Sequence edits in a nanobody designed against a bacterial antibiotic biosynthesis monooxygenase

The target is a bacterial antibiotic biosynthesis monooxygenase: MKRVLMALLALAFAACGQQSKVDMQEKYEDRLVRLSKIEVYEEYLDEYLSFVGEVGRTSVEQEEGVLTLFSVQEKERPCHITILEIYADRAAYEHHIATPHFQKYKQGTLHMVKSLELCDGKALVPDMLIKNK

The starting nanobody, numbered sequentially rather than by an antibody scheme, is: QVQLQESGGGLVQAGGSLRLSCAVSGSTISINILDWYRQAPGKQRELVASLTRGGIAYYADSVKGRFTITRDNAKNTVYLQMNSLKPEDTAVYYCHARLYIGPGFDYLKHYWGQGTQVTVSS

Here is the predicted structure of the unmutated complex.
Amino acid sequence: MKRVLMALLALAFAACGQQSKVDMQEKYEDRLVRLSKIEVYEEYLDEYLSFVGEVGRTSVEQEEGVLTLFSVQEKERPCHITILEIYADRAAYEHHIATPHFQKYKQGTLHMVKSLELCDGKALVPDMLIKNK
Amino acid sequence: QVQLQESGGGLVQAGGSLRLSCAVSGSTISINILDWYRQAPGKQRELVASLTRGGIAYYADSVKGRFTITRDNAKNTVYLQMNSLKPEDTAVYYCHARLYIGPGFDYLKHYWGQGTQVTVSS
């Protein structure tokens, strides 16, 4: 009984470790990684920045599957914004685009966008995190 | 496919008026924004006016108060009424459509007309 329990625990630890490694690998494999390169008309810049900030914060806070929506404004070209988007998987992305906060952002900004380029990508270091200060 | 055809350009005296028309055909229900652009000789093409599907209009500062963009849904036609025309308004005017494609509005497509010349003489 004692040797059988030890053997079962050893198998459980081995199986658990393999499952955790497989889960982490599957997690990273399924991620959607995208750069959204957005140019807005100058007349709408300030209003657009408010929309993109709100949707980014709301999405990351409320949706477990939205890992980041990190928006960056170019200093020399202030009307050019790039968003690093990372979703846990395709289902997370499909949920995100159905949310009221995404629809508020998208419907509210359609006329502000002069150009849009989406670049699907791959994270080179998928467990890299932005450090807190 | 969306197709756009402008008409109504021509020669007009300064202070006069013109109305440009743009016939819109094809998959028009998906169009999100209708625009008028213009391009003067030696200059870049610039946005003049925009009309959202919801009826919100926007104008460049140089034409605000003088130009009006409207749409007649029954005729599938967008108009640019140009009043108090100045020589600086001389350009080729283009009808333009913006269409967002995909479930997340992931792809922005642009459709252009061939342009119509407007010449404002002093």

All structures are predictions, and the effect of each edit comes from comparing computed interfaces, not from measurement.

Round 1 combines the binder edits Tyr58→Asn, Gly104→Arg and Tyr107→Arg, and ranks far worse than the starting design. In CDR2, Tyr58 originally hydrogen-bonds to target Glu43 and lies against Tyr44. In CDR3, Gly104 grazes target Tyr93, Ile97, Phe102 and Lys106, while Tyr107 brushes target Leu118. The variant cannot be placed reliably on the target. Arginine may be too large for the space around Gly104, but the three effects cannot be separated. The starting design remains the parent sequence, which is replaced only when a variant ranks better.

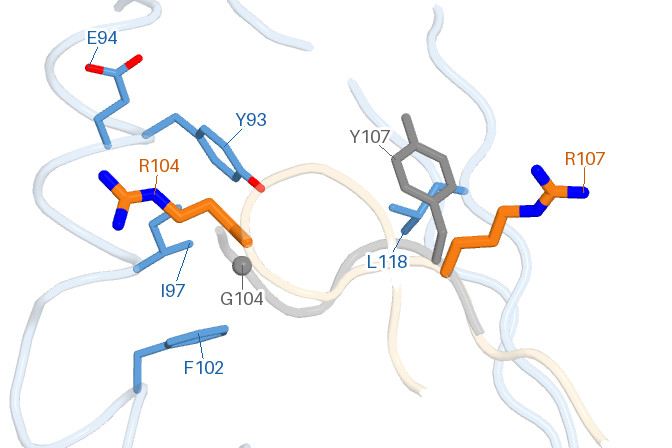
Gly104→Arg and Tyr107→Arg near target Tyr93, Ile97, Phe102 and Leu118, with old side chains gray, new ones orange and target residues blue. These views use one predicted model apiece and draw its polar contacts as dashes; the description keeps to bonds found in a majority of the models.

In round 2, Pro103→Lys, Asp106→Phe and Leu108→Pro are together strongly disfavored by the calculation. In the parent sequence, Pro103 rests on target Ile97 and Leu108 on target Ser115. Binder Asp106 forms a salt bridge with target Arg34, hydrogen-bonds to Tyr93 and touches Leu118. No dependable complex emerges after the edits, which remove a carboxylate and probably also alter the shape of CDR3.

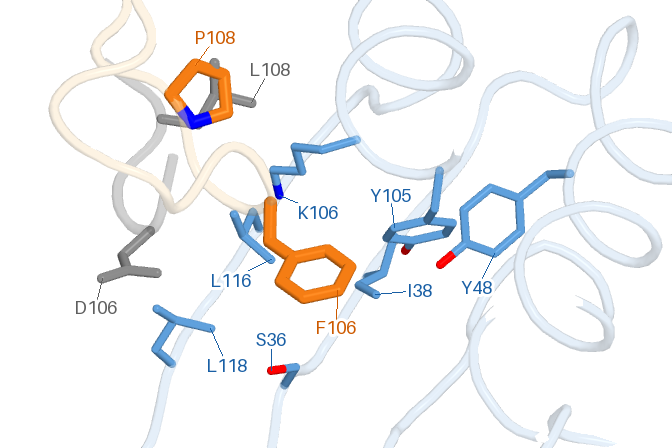
Asp106→Phe and Leu108→Pro, overlaid on the earlier pose, with target Tyr105, Lys106, Leu116 and Leu118.

Round 3 makes Asp106→Arg alone, which is expected to hurt greatly. The aspartate's links to target Arg34 and Tyr93 give way to an uncertain placement of the whole binder. A likely reason is that the edit brings a long, positive side chain close to the positive Arg34.

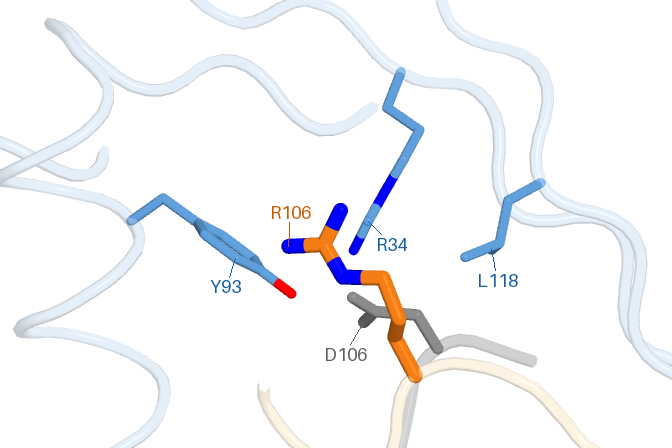
Asp106→Arg, overlaid on the earlier pose, with target Arg34, Tyr93 and Leu118.

Ile33→Leu, in round 4, ranks better and enters the parent sequence. This CDR1 residue lies against target Leu110 and His111 both before and after the edit, so its partners do not explain the gain. Leucine branches farther from the backbone than isoleucine and may fit the same patch more comfortably.

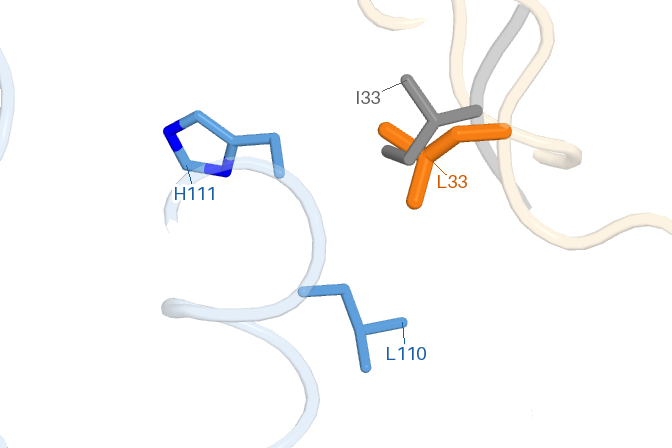
Ile33→Leu beside target Leu110 and His111.

The calculation strongly disfavors Tyr100→Phe in round 5. Tyr100, in CDR3, sits against target Leu110 and hydrogen-bonds to its backbone, whereas the phenylalanine variant has no well-defined binding mode. Since the edit removes only the hydroxyl, the hydrogen bond appears to supply something the ring alone cannot.

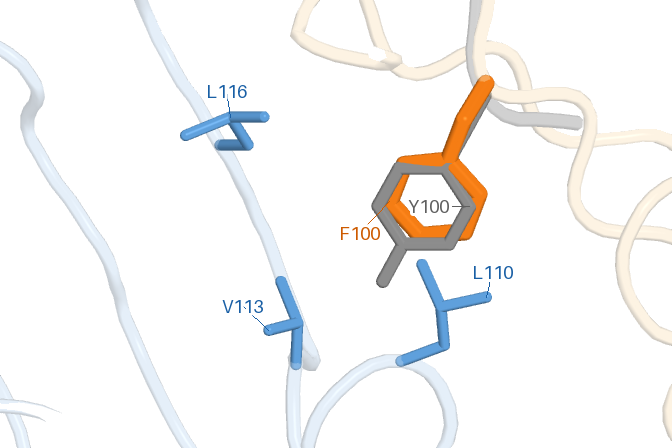
Tyr100→Phe with target Leu110, Val113 and Leu116.

Round 6 introduces His110→Tyr in the binder's CDR3, and the variant ranks worse. The histidine hydrogen-bonds to the backbone of target Lys114, but the tyrosine only skims that residue. The longer side chain probably cannot bring its polar group to the same spot.

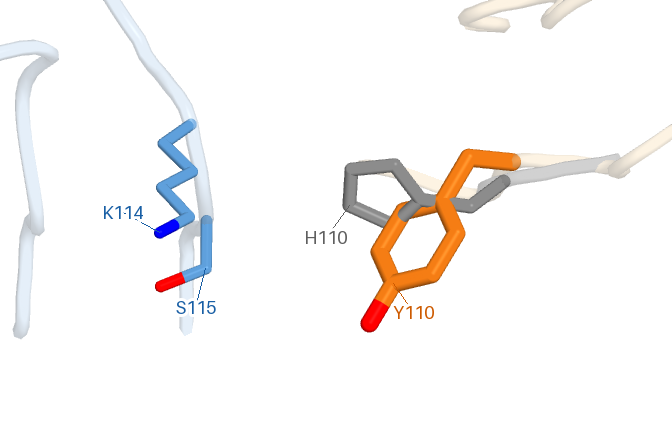
His110→Tyr beside target Lys114 and Ser115.

Tyr58→Leu, Arg98→Lys and Tyr107→Val make up round 7 and rank far worse. Arg98, in CDR3, hydrogen-bonds to the target backbone at Leu110, His111 and Val113. Lysine touches Leu110 but keeps only the bond to Val113. Binder residue 58 trades its current contact with target His111 for one with Tyr44, and residue 107 gives up a faint contact with target Leu116. Elsewhere, binder Tyr100 gains contact with target Lys106, while framework residues Tyr37 and Leu47 lose their hold on target Tyr41. Lysine's single amine plausibly cannot span the backbone as a guanidinium group does, although this edit is not isolated.

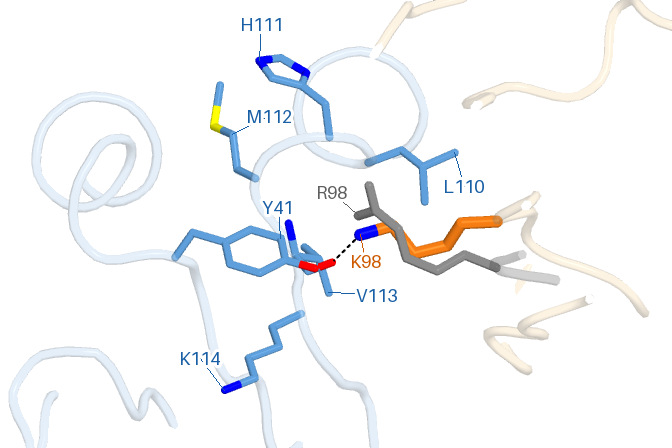
Arg98→Lys with target Tyr41 and the stretch from Leu110 to Lys114.

In round 8, Asp106→Asn is expected to hurt severely. Where the aspartate engages target Arg34, Tyr93 and Leu118, the asparagine variant yields no trustworthy complex. Asparagine is nearly the same size and can still form hydrogen bonds, which suggests that the negative charge matters here.

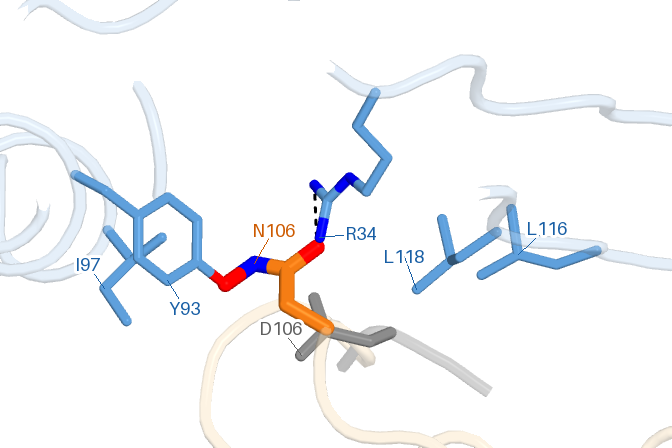
Asp106→Asn among target Arg34, Tyr93, Ile97, Leu116 and Leu118.

Round 9, Phe105→Val in CDR3, ranks far worse. Both side chains lie against target Lys106, and the valine variant also shows a backbone hydrogen bond to it, so the contacts do not account for the drop. A small, branched side chain may cover this surface less well than a phenyl ring.

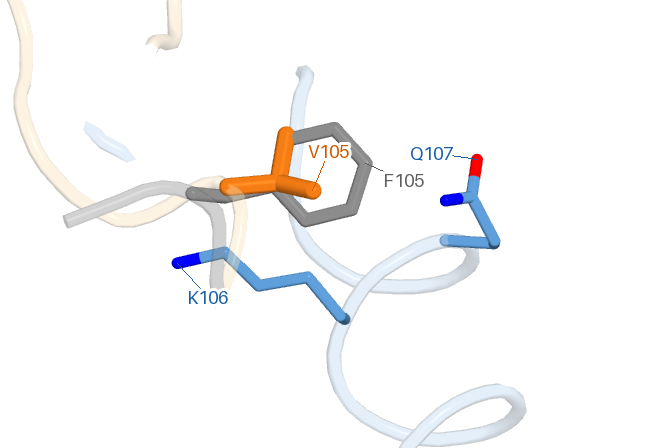
Phe105→Val beside target Lys106 and Gln107.

Round 10 combines Ile56→Thr, Tyr58→His and Asp106→Glu, and is favored by the calculation, so all three edits are carried forward. In CDR2, residue 56 has no persistent target contact in either form, and residue 58 stays against target His111. Glu106 lacks the aspartate's salt bridge to target Arg34, but it keeps the hydrogen bond to Tyr93 and the contact with Leu118, and now also nestles against Tyr93. Its extra methylene may improve the fit while preserving the charge, though this round alone cannot assign the credit.

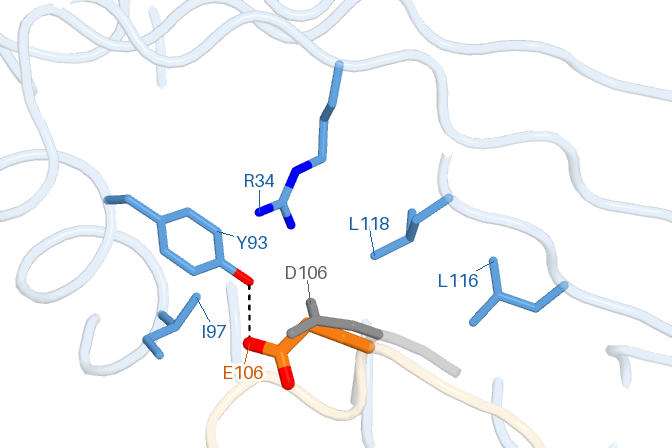
Asp106→Glu among target Arg34, Tyr93, Ile97, Leu116 and Leu118.

With Asn32→Ala, His58→Asn and Glu106→Phe, round 11 ranks far worse. In the parent sequence, Asn32 of CDR1 lightly touches target Leu110, His58 meets target His111, and Glu106 engages target Tyr93 and Leu118. The variant's position on the target is unresolved. Loss of the carboxylate would fit rounds 3 and 8, but the other edits may contribute.

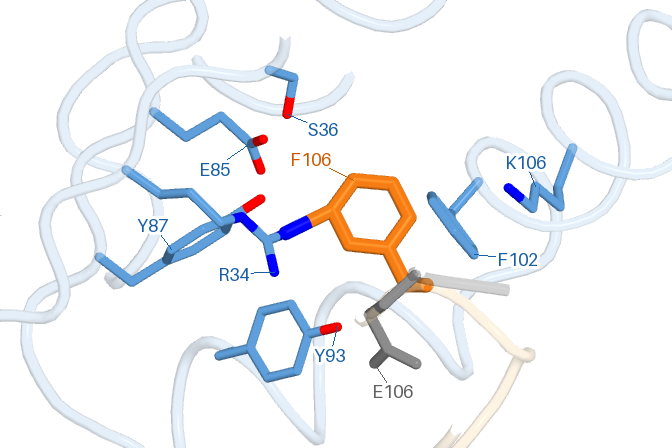
Glu106→Phe with target Arg34, Tyr87, Tyr93, Phe102 and Lys106.

Round 12 makes the reversion Glu106→Asp, which the calculation strongly disfavors. Aspartate regains the salt bridge with target Arg34 and retains the Tyr93 hydrogen bond and Leu118 contact. However, it loses the close packing against Tyr93, and binder His110 loses its bond to the backbone of target Lys114. Glutamate is therefore preferred in this background, perhaps because its reach lets the loop settle better. An added salt bridge does not guarantee a better interface.

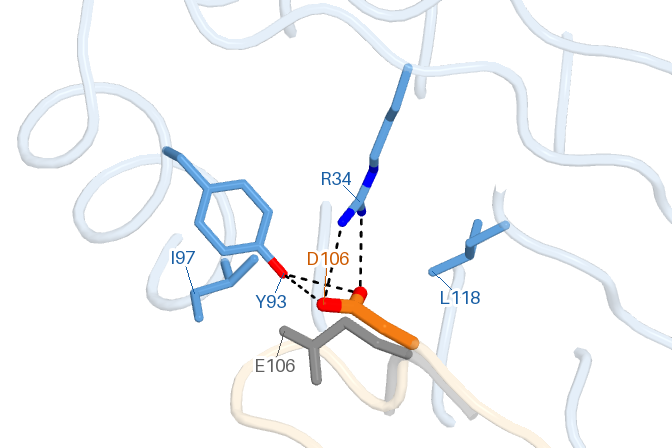
Glu106→Asp with target Arg34, Tyr93, Ile97 and Leu118.

Arg53→Ser, the CDR2 edit of round 13, is expected to hurt. The arginine has no lasting target contact, whereas the serine meets target His111 as the binder shifts position. Binder Asn32 gains a hydrogen bond to the backbone of target Val113, and Arg98 gains bonds to target Tyr41 and the Lys114 backbone. In exchange, binder Leu33 leaves target Leu110 and His111, and Tyr37 loses its bond to target Tyr41. The new polar contacts apparently do not make up for those losses.

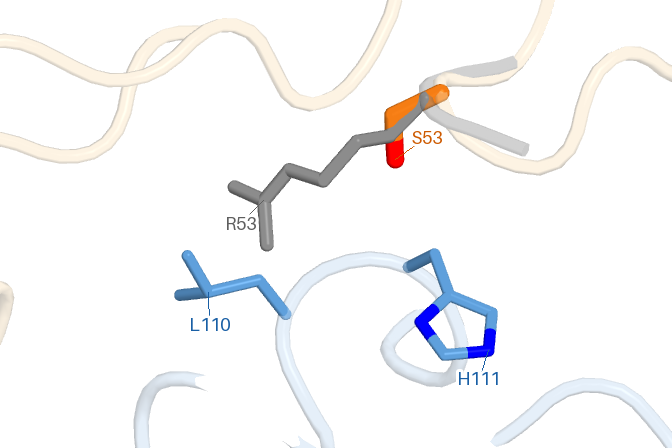
Arg53→Ser near target Leu110 and His111, with the old binder overlaid on the new pose.

In round 14, Thr28→Ile, Ala57→Gly and Tyr107→Ala rank better and all join the parent sequence. Residues 28 in CDR1 and 57 in CDR2 have no consistent target contact before or after, and Ala107 grazes target Leu116 as the tyrosine does. Binder Phe105 loses a backbone hydrogen bond to target Lys106. These contacts leave the gain unexplained, and no single edit can be credited.

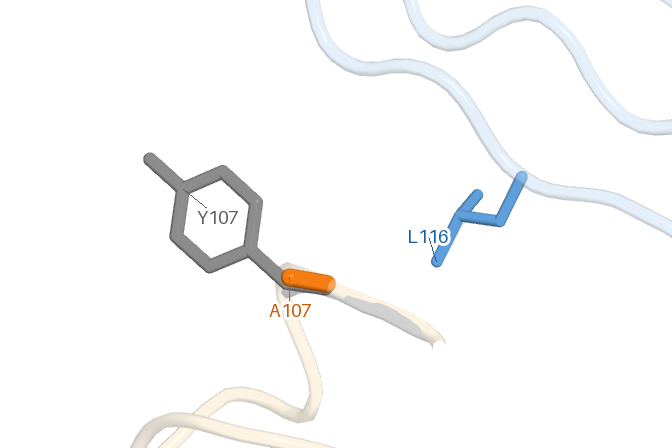
Tyr107→Ala beside target Leu116.

Round 15 brings Leu108→Phe, and the design ranks far worse. The leucine fits against target Ser115 and Leu116 on a strand, but with phenylalanine the binder has no reliable placement. The larger, rigid ring may not fit between CDR3 and that strand.

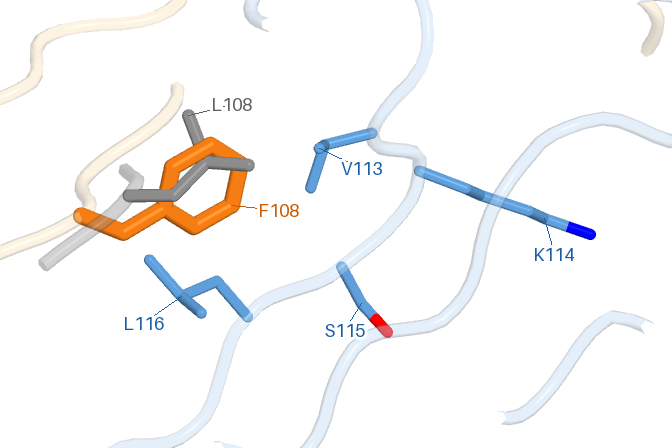
Leu108→Phe alongside target Val113, Lys114, Ser115 and Leu116.

Tyr59→Val leaves the ranking essentially unchanged in round 16 and is not retained. This CDR2 tyrosine makes only glancing contact with target Tyr44, and valine makes none that persists, consistent with a peripheral position.

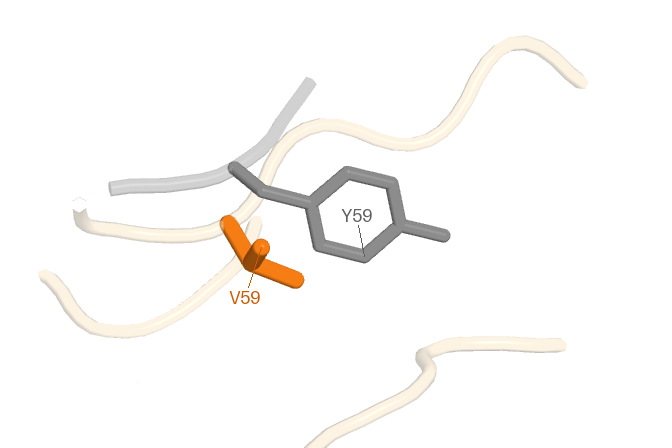
Tyr59→Val, with no target residue near enough to be drawn.

In round 17, Arg98→Asp is heavily disfavored by the calculation. The arginine lies against target Tyr41 and His111 and bonds to the backbone of Leu110, His111 and Val113. The aspartate variant gives no credible complex. A short, negative side chain cannot donate hydrogen bonds to backbone carbonyls, which probably explains the result.

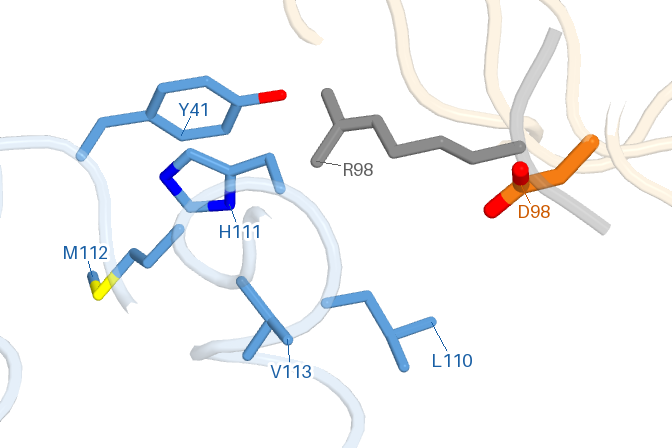
Arg98→Asp, overlaid on the earlier pose, with target Tyr41, Leu110, His111 and Val113.

Round 18 joins Arg98→His, Tyr100→His and Phe105→Trp, a set expected to hurt greatly. In the parent sequence, Arg98 and Tyr100 bond to the target backbone around Leu110, and Phe105 rests on target Lys106 and Leu110. The variant cannot be positioned with any certainty. The histidines may be too short to preserve those bonds and the tryptophan too bulky, but their effects are not separated.

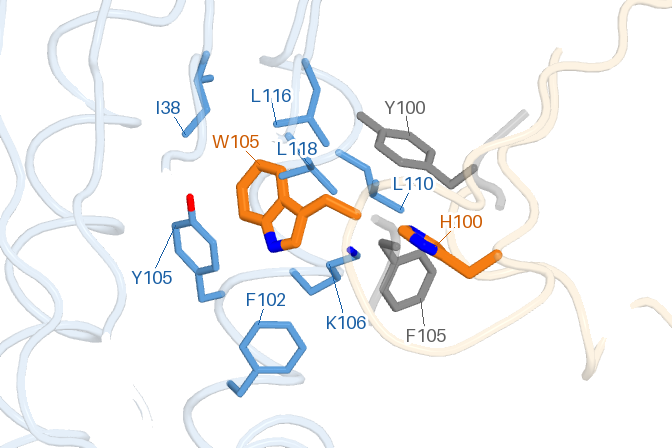
Phe105→Trp and Tyr100→His with target Phe102, Tyr105, Lys106 and Leu110.

The best design is the product of round 14, and it ranks far better than the start, with a confidently predicted interface. It carries Thr28→Ile, Ile33→Leu, Ile56→Thr, Ala57→Gly, Tyr58→His, Asp106→Glu and Tyr107→Ala.

Its sequence is: QVQLQESGGGLVQAGGSLRLSCAVSGSIISINLLDWYRQAPGKQRELVASLTRGGTGHYADSVKGRFTITRDNAKNTVYLQMNSLKPEDTAVYYCHARLYIGPGFEALKHYWGQGTQVTVSS

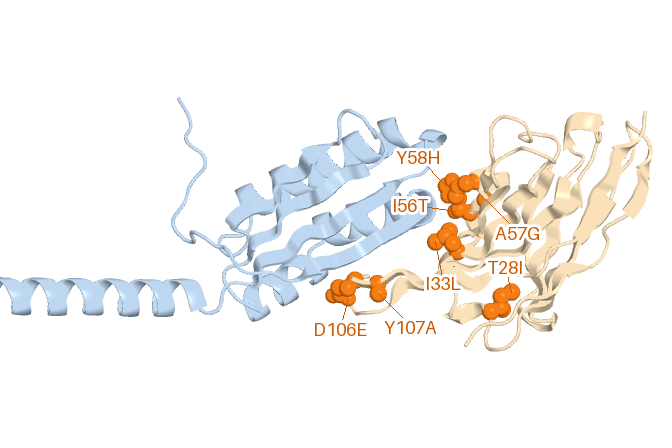
The final complex, with the target pale blue, the binder pale orange and side chains that differ from the start as orange spheres.

The predictions favor a binder that pairs hydrogen bonds to the target backbone from Leu110 to Lys114 with close packing around it. The bonds come from CDR3, through arginine at 98, a hydroxyl-bearing tyrosine at 100 and histidine at 110. Leucine is preferred to isoleucine at binder position 33, against target Leu110 and His111. Binder His58 also meets target His111, framework Tyr37 and Leu47 hold target Tyr41, and Pro103 rests on target Ile97, although none of these four is tested alone.

At binder position 106, near target Arg34, Tyr93 and Leu118, the calculation favors an acidic side chain, with glutamate ahead of aspartate. It also prefers phenylalanine to valine at 105, against target Lys106, and leucine to phenylalanine at 108, against target Ser115 and Leu116. Binder positions 59 and 107 appear to tolerate smaller residues. The changes expected to weaken binding are neutralizing or reversing the charge at 106, removing the groups that bond to the target backbone, shrinking residue 105 and enlarging residue 108. Even a binder residue with no persistent contact, such as Arg53, calls for care, because replacing it can shift the modelled interface.